The starting design is a 114-residue nanobody set against a bacterial ketosteroid isomerase-like protein. All structures and outcomes described here are model predictions, and none comes from an experiment.

Target sequence: MTPEECLRQYETASRNHDLDALLELIHDDAVYWFSNGTSHVGKPAIARAIRHNFETIEGEDYRILDPCWLIENDGCAVCTYRYEWAGKINGESMSGAGRGTCVMQRRGESWMVVHEHLSQGPAS

Starting nanobody: QVQLVESGGGLVQVGGSLRLSCVVSGSDVDLDFMGWYRQAPGKRREMVADILLAKGNVYAGSVKGRFTISRDNAKKTSYLQMNNVKPEDTGVYYCRLLDDESYWGQGTQVTVSS

Predicted complex (target, then binder):
């Protein structure tokens, strides 16, 4: 499995609201800096944040666009990307966009997310 | 046991401002997942604002640009700043905390008068 394939599995799990699949890609000690300026450390805290989003947004279409791999070696991968999402909240259509920096660490023949830094905007 | 207590409701004139507060107590729960909902007489409870960590703060279209959700984790308090209020903003405002299950406050009445 490549870092790009791990990123695409992350995207698919996010789009399908498959929390179990998503958490299999996240390191136990990961650190997430979310778009609202908060920091969550460790998989249980990150899982709670993601579950909130999944339970609030219905019919989500989530896309990771333009990944740029700044570092890719035997043990470490770092990319920047844009994201776009659309869905419904309490029956109202909503959408948004932002940017992410994803840091991955190799785990055997696969990759695990150890850090995500997310910010909102720019809008298209 | 988790308890949510809203305050700051009351009578406000059209075009005025009001700040609602929601204090969480009872358990050692971080407040990163707070939302504000409202219910007008005879209507379903509807989302007003929510803190979506990965997506940022989201707002119902009817309040966007006028209302702002925020929080103070040290005080275990969520805020809803209501500016330029309209008659249709009249209703009972509830805070919600999503943890293992959803917790709701008892609500605070906001009445917008002309």
């Amino acid at each position: 499995m490549t870092p790009e394939e791990c990123l695409r599995q992350y995207e698919t799990a996010s789009r399908n609201h498959d929390l179990d699949a998503l958490l299999e890609l996240i390191h136990d000690d990961a650190v997430y800096w979310f778009s609202n300026g908060t920091s969550h450390v460790g998989k249980p805290a990150i899982a709670r944040a993601i579950r909130h989003n999944f339970e609030t947004i219905e019919g989500e279409d989530y896309r990771i666009l333009d990944p740029c791999w700044l570092i890719e070696n035997d043990g470490c991968a770092v990319c920047t990307y844009r994201y776009e999402w659309a869905g419904k909240i309490n029956g109202e259509s909503m959408s948004g966009a932002g940017r992410g920096t994803c840091v991955m660490q190799r785990r055997g023949e696969s990759w695990m997310v150890v850090h995500e830094h997310l910010s909102q905007g720019p809008a298209s | 046991q988790v308890q949510l207590v809203e305050s700051g409701g009351g009578l406000v004139q059209v075009g005025g401002s009001l700040r609602l507060s929601c204090v969480v107590s009872g358990s050692d729960v971080d407040l990163d997942f707070m939302g504000w909902y409202r219910q007008a007489p005879g209507k379903r409870r509807e989302m007003v604002a929510d803190i979506l960590l990965a997506k940022g703060n989201v707002y119902a279209g009817s309040v966007k640009g006028r209302f702002t959700i925020s929080r103070d984790n040290a005080k275990k308090t969520s805020y809803l700043q209501m500016n330029n209020v309209k008659p249709e903003d009249t209703g009972v405002y509830y805070c919600r905390l999503l943890d293992d299950e959803s917790y709701w406050g008892q609500g605070t009445q906001v009445t917008v008068s002309s």

Residues are numbered sequentially along each chain, not by an antibody scheme. The binder's CDR2 makes most of the contacts, reaching a target helix, nearby loops and strand residues such as Phe34 and Trp85. CDR1 and CDR3 meet the same helix around His52, while the framework lies against the target's Ile89, Asn90 and Glu92. Each variant is made from the best design so far, called the template, and compared with it.

G56R replaces a CDR2 glycine that only grazes the target's Ser35, Asn36 and Gln120. After this mutation, the binder is predicted to hold the target more loosely than the template does. The model cannot place the variant with confidence, so no new contacts can be described.

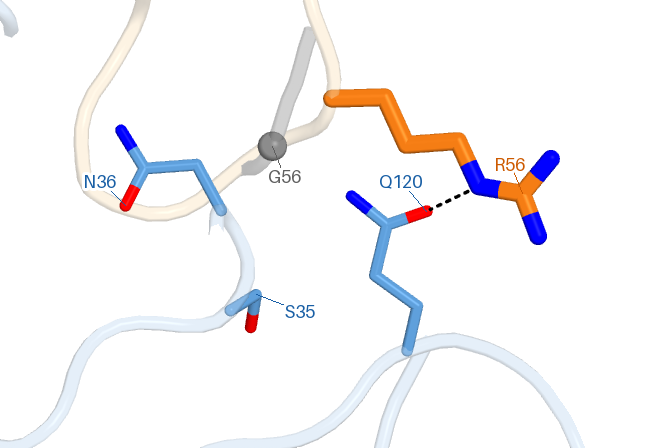
G56R beside Ser35, Asn36 and Gln120, with the old side chain gray, the new one orange and target residues blue. In every panel, a dashed line is a polar contact in that particular model; the text counts only contacts that most of the models share.

G56Y puts an aromatic ring at the same lightly touching position. We'd expect binding to be weaker than the template's. Again the placement is uncertain. Both results would make sense if the site has little room, or if the loop needs a backbone shape that glycine adopts most easily.

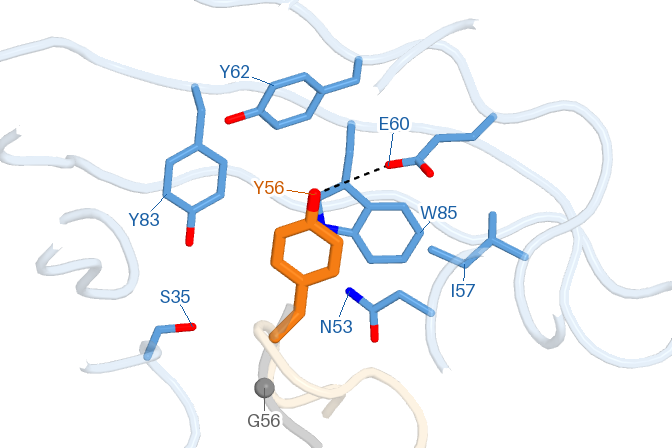
G56Y with target residues including Ser35, Tyr83 and Trp85.

K55R changes a CDR2 lysine that rests on the target's Ile57 and Trp85, forms a salt bridge with Glu60 and hydrogen-bonds through its backbone to Gln120. According to the prediction, this variant binds better than the template. Arginine keeps the salt bridge and lies against Tyr62 and Trp85, although the binder's Ala54 loses two backbone hydrogen bonds. The flat, charged guanidinium group probably suits a site that combines an acid with aromatic rings. K55R is carried forward.

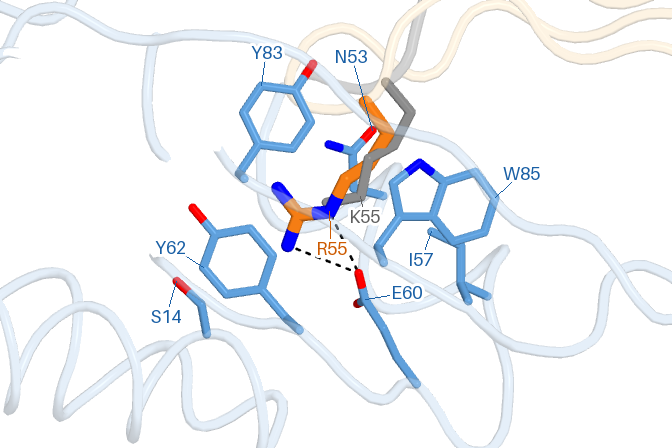
K55R with the target's Glu60, Tyr62 and Trp85.

V58M lengthens a CDR2 valine seated on the target's Trp85 and Ile89. Our model estimates that it diminishes binding. Methionine retains both partners and adds Met94, but the binder's Asn57 loses a backbone hydrogen bond to the target's Gln120. The longer chain may displace the loop.

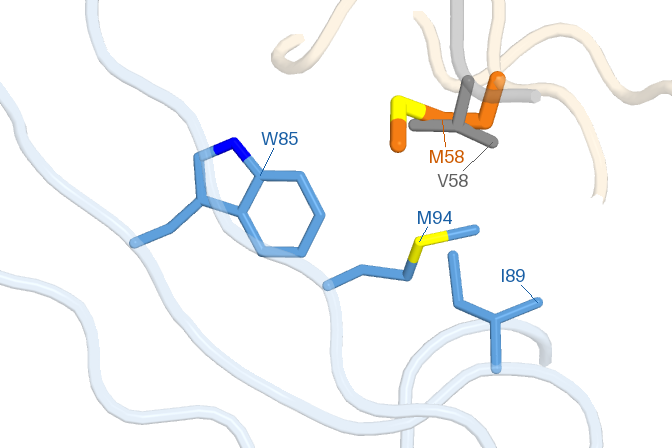
V58M with the target's Trp85, Ile89 and Met94.

R96K alters a CDR3 arginine with no persistent target contact. The modelled binder holds on about as tightly as the template. Lysine also stays clear of the target and preserves the charge, so presumably little changes. Arg96 stays.

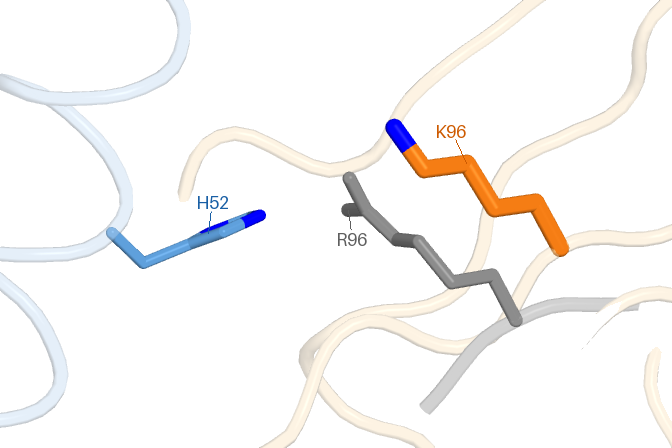
R96K with the target's His52.

A54L enlarges a CDR2 alanine that packs against the target's Phe34. For this variant, we'd expect stronger binding than the template's. Leucine contacts the target's Tyr32, Phe34, Ile50 and Asn53, and the binder's Asp32 gains a hydrogen bond to the target's Asn36. The likely explanation is a largely hydrophobic pocket that alanine leaves underfilled. A54L joins the template.

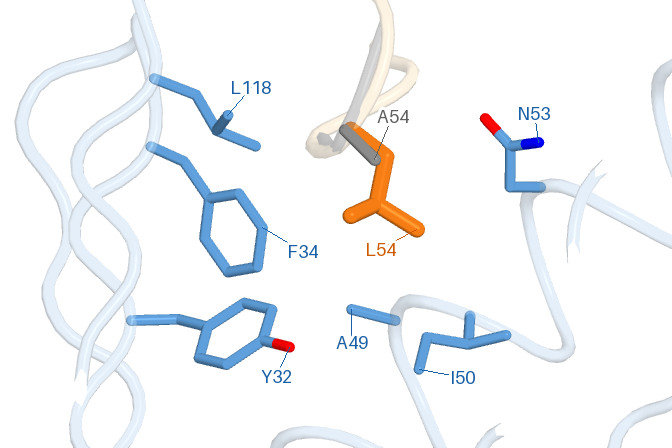
A54L among the target's Tyr32, Phe34, Ile50 and Asn53.

D50S shortens a CDR2 aspartate that, in this template, just brushes the target's His52 and Thr56. The prediction has it binding worse than the template. Serine makes no lasting contact. Aspartate's reach or charge may matter even when its direct contact is faint.

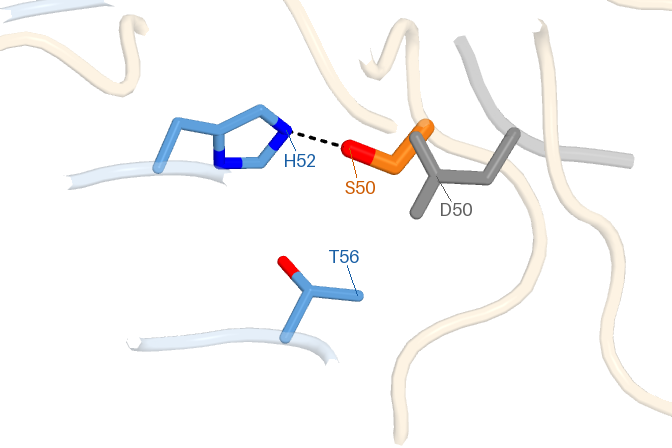
D50S with the target's His52 and Thr56.

L98D puts an acid in place of a CDR3 leucine lying against the target's His52. Our model estimates that this boosts binding. Aspartate still packs against the histidine and now hydrogen-bonds to it as well. That polar pairing apparently outweighs any repulsion from the target's nearby Glu55. The template takes on L98D.

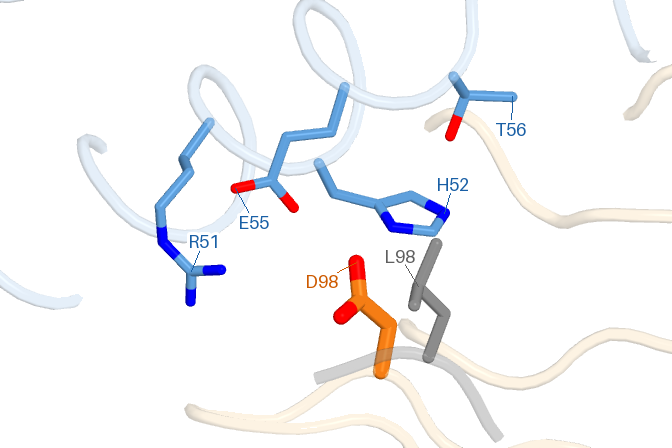
L98D with the target's Arg51, His52, Glu55 and Thr56.

S102D changes a CDR3 serine that has no regular contact with the target. After this mutation, the binder is predicted to grip more tightly than the template. The aspartate makes no steady contact either, but the binder's Asp98 gains a backbone hydrogen bond to the target's Arg48. The effect seems indirect, perhaps through loop shape or longer-range attraction. S102D is kept.

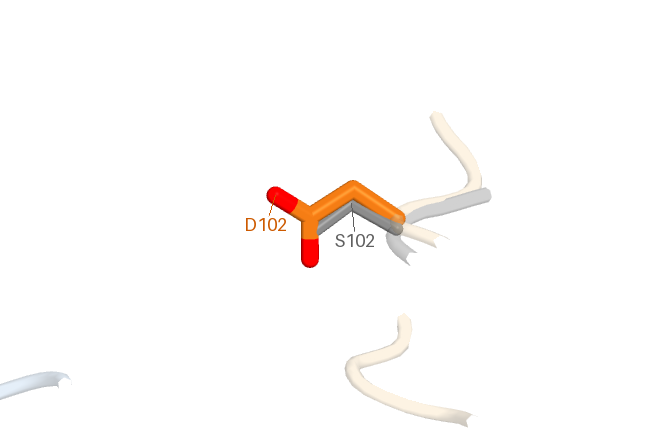
S102D, with no target residue close enough to be drawn.

D32N removes the charge from a CDR1 aspartate that hydrogen-bonds to the target's Asn36, Thr38 and His40 and rests against Thr38. We'd expect binding on par with the template's. Asparagine keeps only the bond to Asn36, while the binder's Arg44 gains one to the backbone of the target's Asn90. The charge here appears dispensable, but the template retains Asp32.

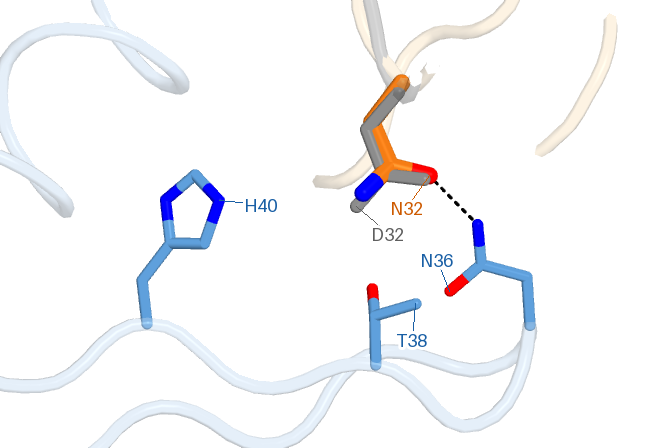
D32N with the target's Asn36, Thr38 and His40.

F33D replaces a CDR1 phenylalanine spread across the target's His40, Arg48, Ala49 and His52. According to the prediction, this variant binds far worse than the template. Aspartate contacts only His52, with a hydrogen bond. The binder's Asp32 loses its side-chain hydrogen bonds, though it and Asp30 form salt bridges with the target's Arg48. These new charge pairs apparently cannot replace the ring's broad packing.

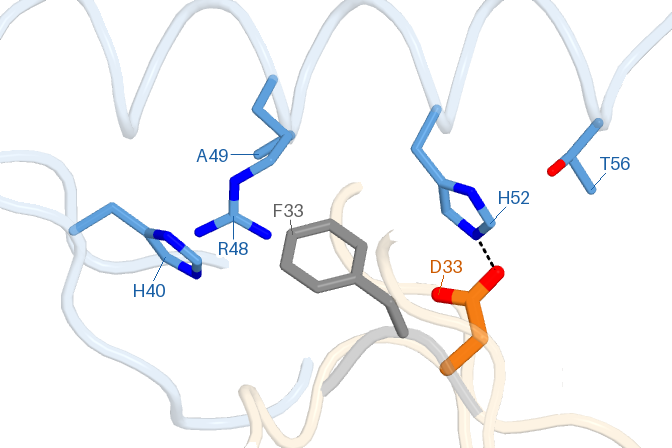
F33D with the target's His40, Arg48, Ala49 and His52.

D32S returns to the aspartate bonded to the target's Asn36, Thr38 and His40. Our model estimates that it weakens binding. Serine only skims those residues. Since asparagine is tolerated, the position probably needs a polar group long enough to make a hydrogen bond.

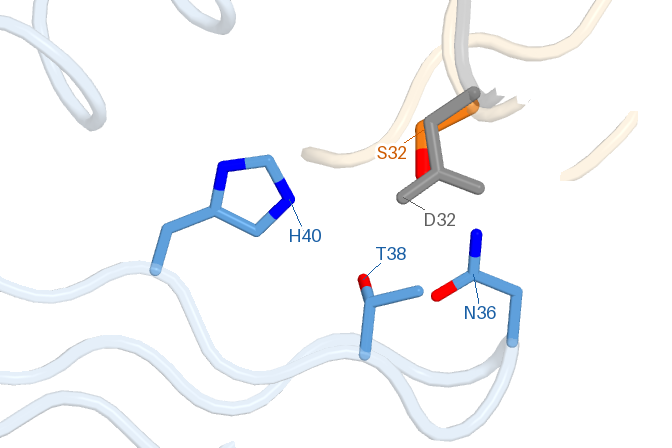
D32S with the target's Asn36, Thr38 and His40.

Y59I changes a CDR2 tyrosine in marginal contact with the target's Met94. The modelled binder holds on more loosely than the template. Isoleucine's contact is just as marginal, so the interface offers no clear explanation. The tyrosine may help support the nanobody's own structure.

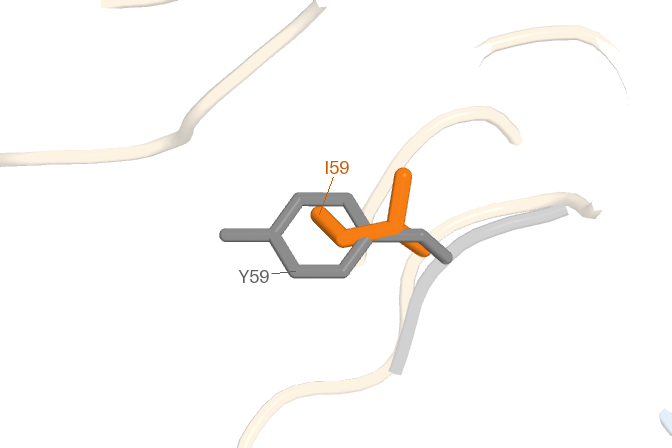
Y59I, with no target residue near enough to be drawn.

L52Y enlarges a CDR2 leucine packed against the target's Thr56 and Ile57. For this variant, we'd expect much weaker binding than the template's. Tyrosine keeps Thr56 but trades Ile57 for Ile89. The binder's Asp32 loses hydrogen bonds to the target's Asn36 and Thr38, and its Asp50 loses one to the target's His52. The bulky ring probably shifts the binder away from these partners.

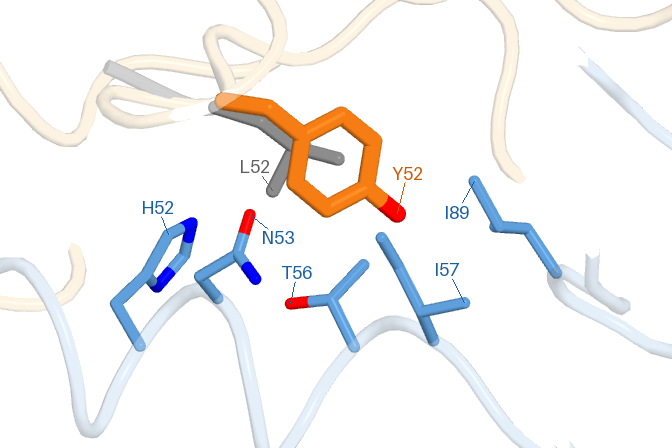
L52Y with the target's Thr56, Ile57 and Ile89.

D50N neutralizes the binder's Asp50, which in the current template hydrogen-bonds to the target's His52. The prediction has this variant binding far worse than the template. Asparagine, despite its similar size, only grazes His52 and Thr56. Together with the serine result, this suggests that the carboxylate itself matters.

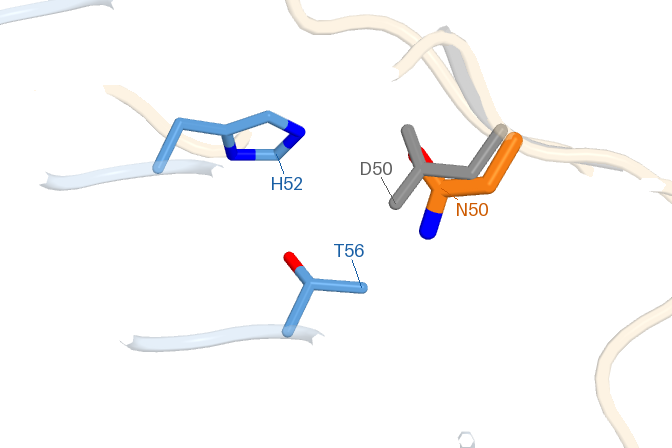
D50N with the target's His52 and Thr56.

D30E lengthens a CDR1 aspartate at the fringe of the target's His40 and Arg48. Our model estimates that it reduces binding. Glutamate reaches His40 with a hydrogen bond, but the binder's Asp98 loses its backbone bond to the target's Arg48. The exchange may be unfavorable, especially with a more flexible side chain to hold in place.

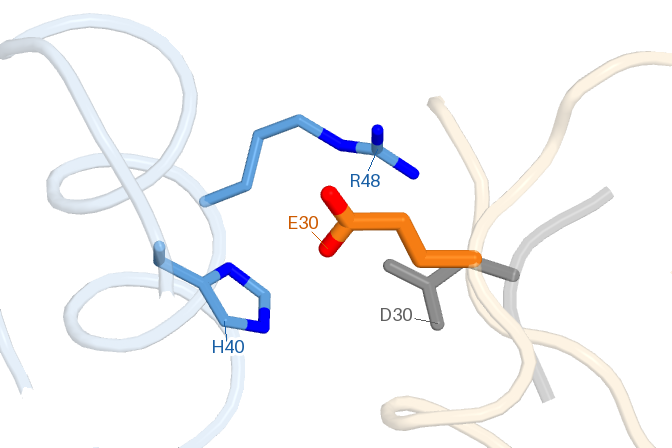
D30E with the target's His40 and Arg48.

L53I moves the branch point of a CDR2 leucine nestled against the target's Phe34, His40 and Ala49. After this mutation, the binder is predicted to hold on much more loosely than the template. Isoleucine loses His40, as does the binder's Phe33, and the binder's Leu54 loses the target's Tyr32. Branching next to the backbone probably disturbs several closely fitted neighbors.

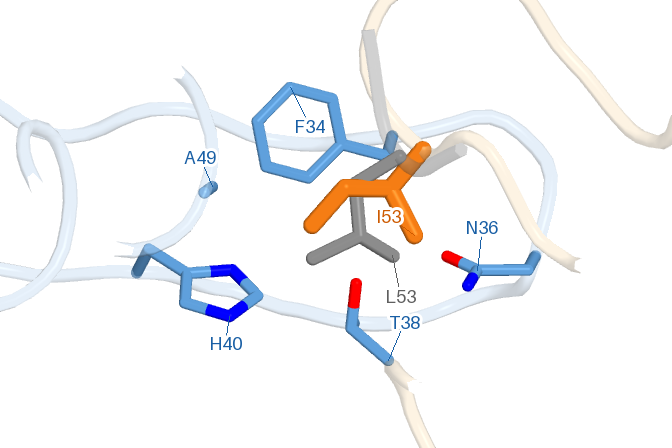
L53I with the target's Phe34, His40 and Ala49.

V58L adds a carbon to the binder's valine on the target's Trp85 and Ile89. We'd expect binding far weaker than the template's. Leucine keeps only Trp85, and the binder's Leu54 loses contact with the target's Tyr32. As with methionine, a longer side chain seems to unsettle CDR2.

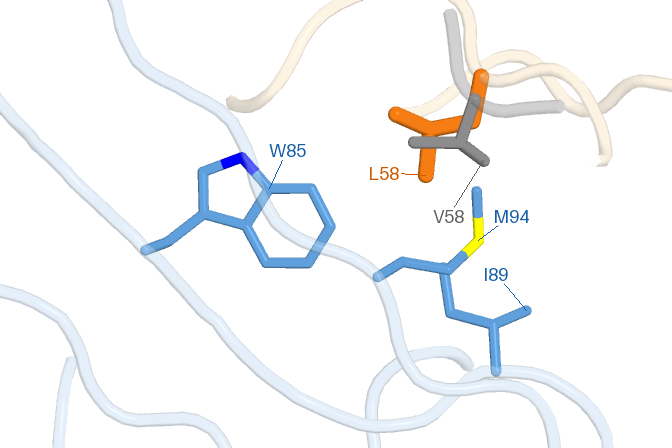
V58L with the target's Trp85, Ile89 and Met94.

The best design overall is A54L/K55R/L98D/S102D. It has a confidently modelled interface and is predicted to bind far better than the starting nanobody.

Final sequence: QVQLVESGGGLVQVGGSLRLSCVVSGSDVDLDFMGWYRQAPGKRREMVADILLLRGNVYAGSVKGRFTISRDNAKKTSYLQMNNVKPEDTGVYYCRLDDDEDYWGQGTQVTVSS

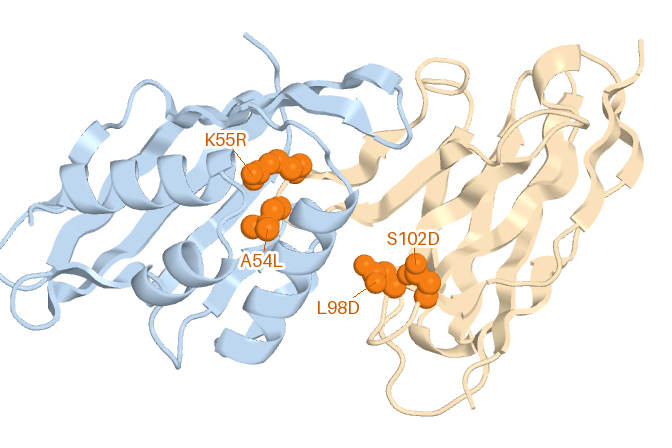
The whole final complex, with the target pale blue, the binder pale orange and side chains that differ from the start as orange spheres.

For this target, the predictions favor a closely fitted CDR2. The binder's Leu54 fills the pocket at the target's Tyr32, Phe34 and Ile50, and its Arg55 pairs with Glu60 beside Tyr62 and Trp85. Around them, the binder does best with leucine at 52 and 53, glycine at 56, valine at 58 and tyrosine at 59.

Along the target's helix, the predictions favor a broad ring with acids nearby. The binder's Phe33 supplies the ring, Asp50 and Asp98 hydrogen-bond to the target's His52, and Asp99 forms a salt bridge with the target's Arg48. Aspartate at binder position 102 seems to help indirectly, and position 32 accepts aspartate or asparagine to reach the target's Asn36.

The predictions argue against extra bulk at binder positions 52, 56 and 58, altered branching at 53, a longer acid at 30 and a short serine at 32. They also strongly disfavor giving up the ring at 33 or the carboxylate at 50.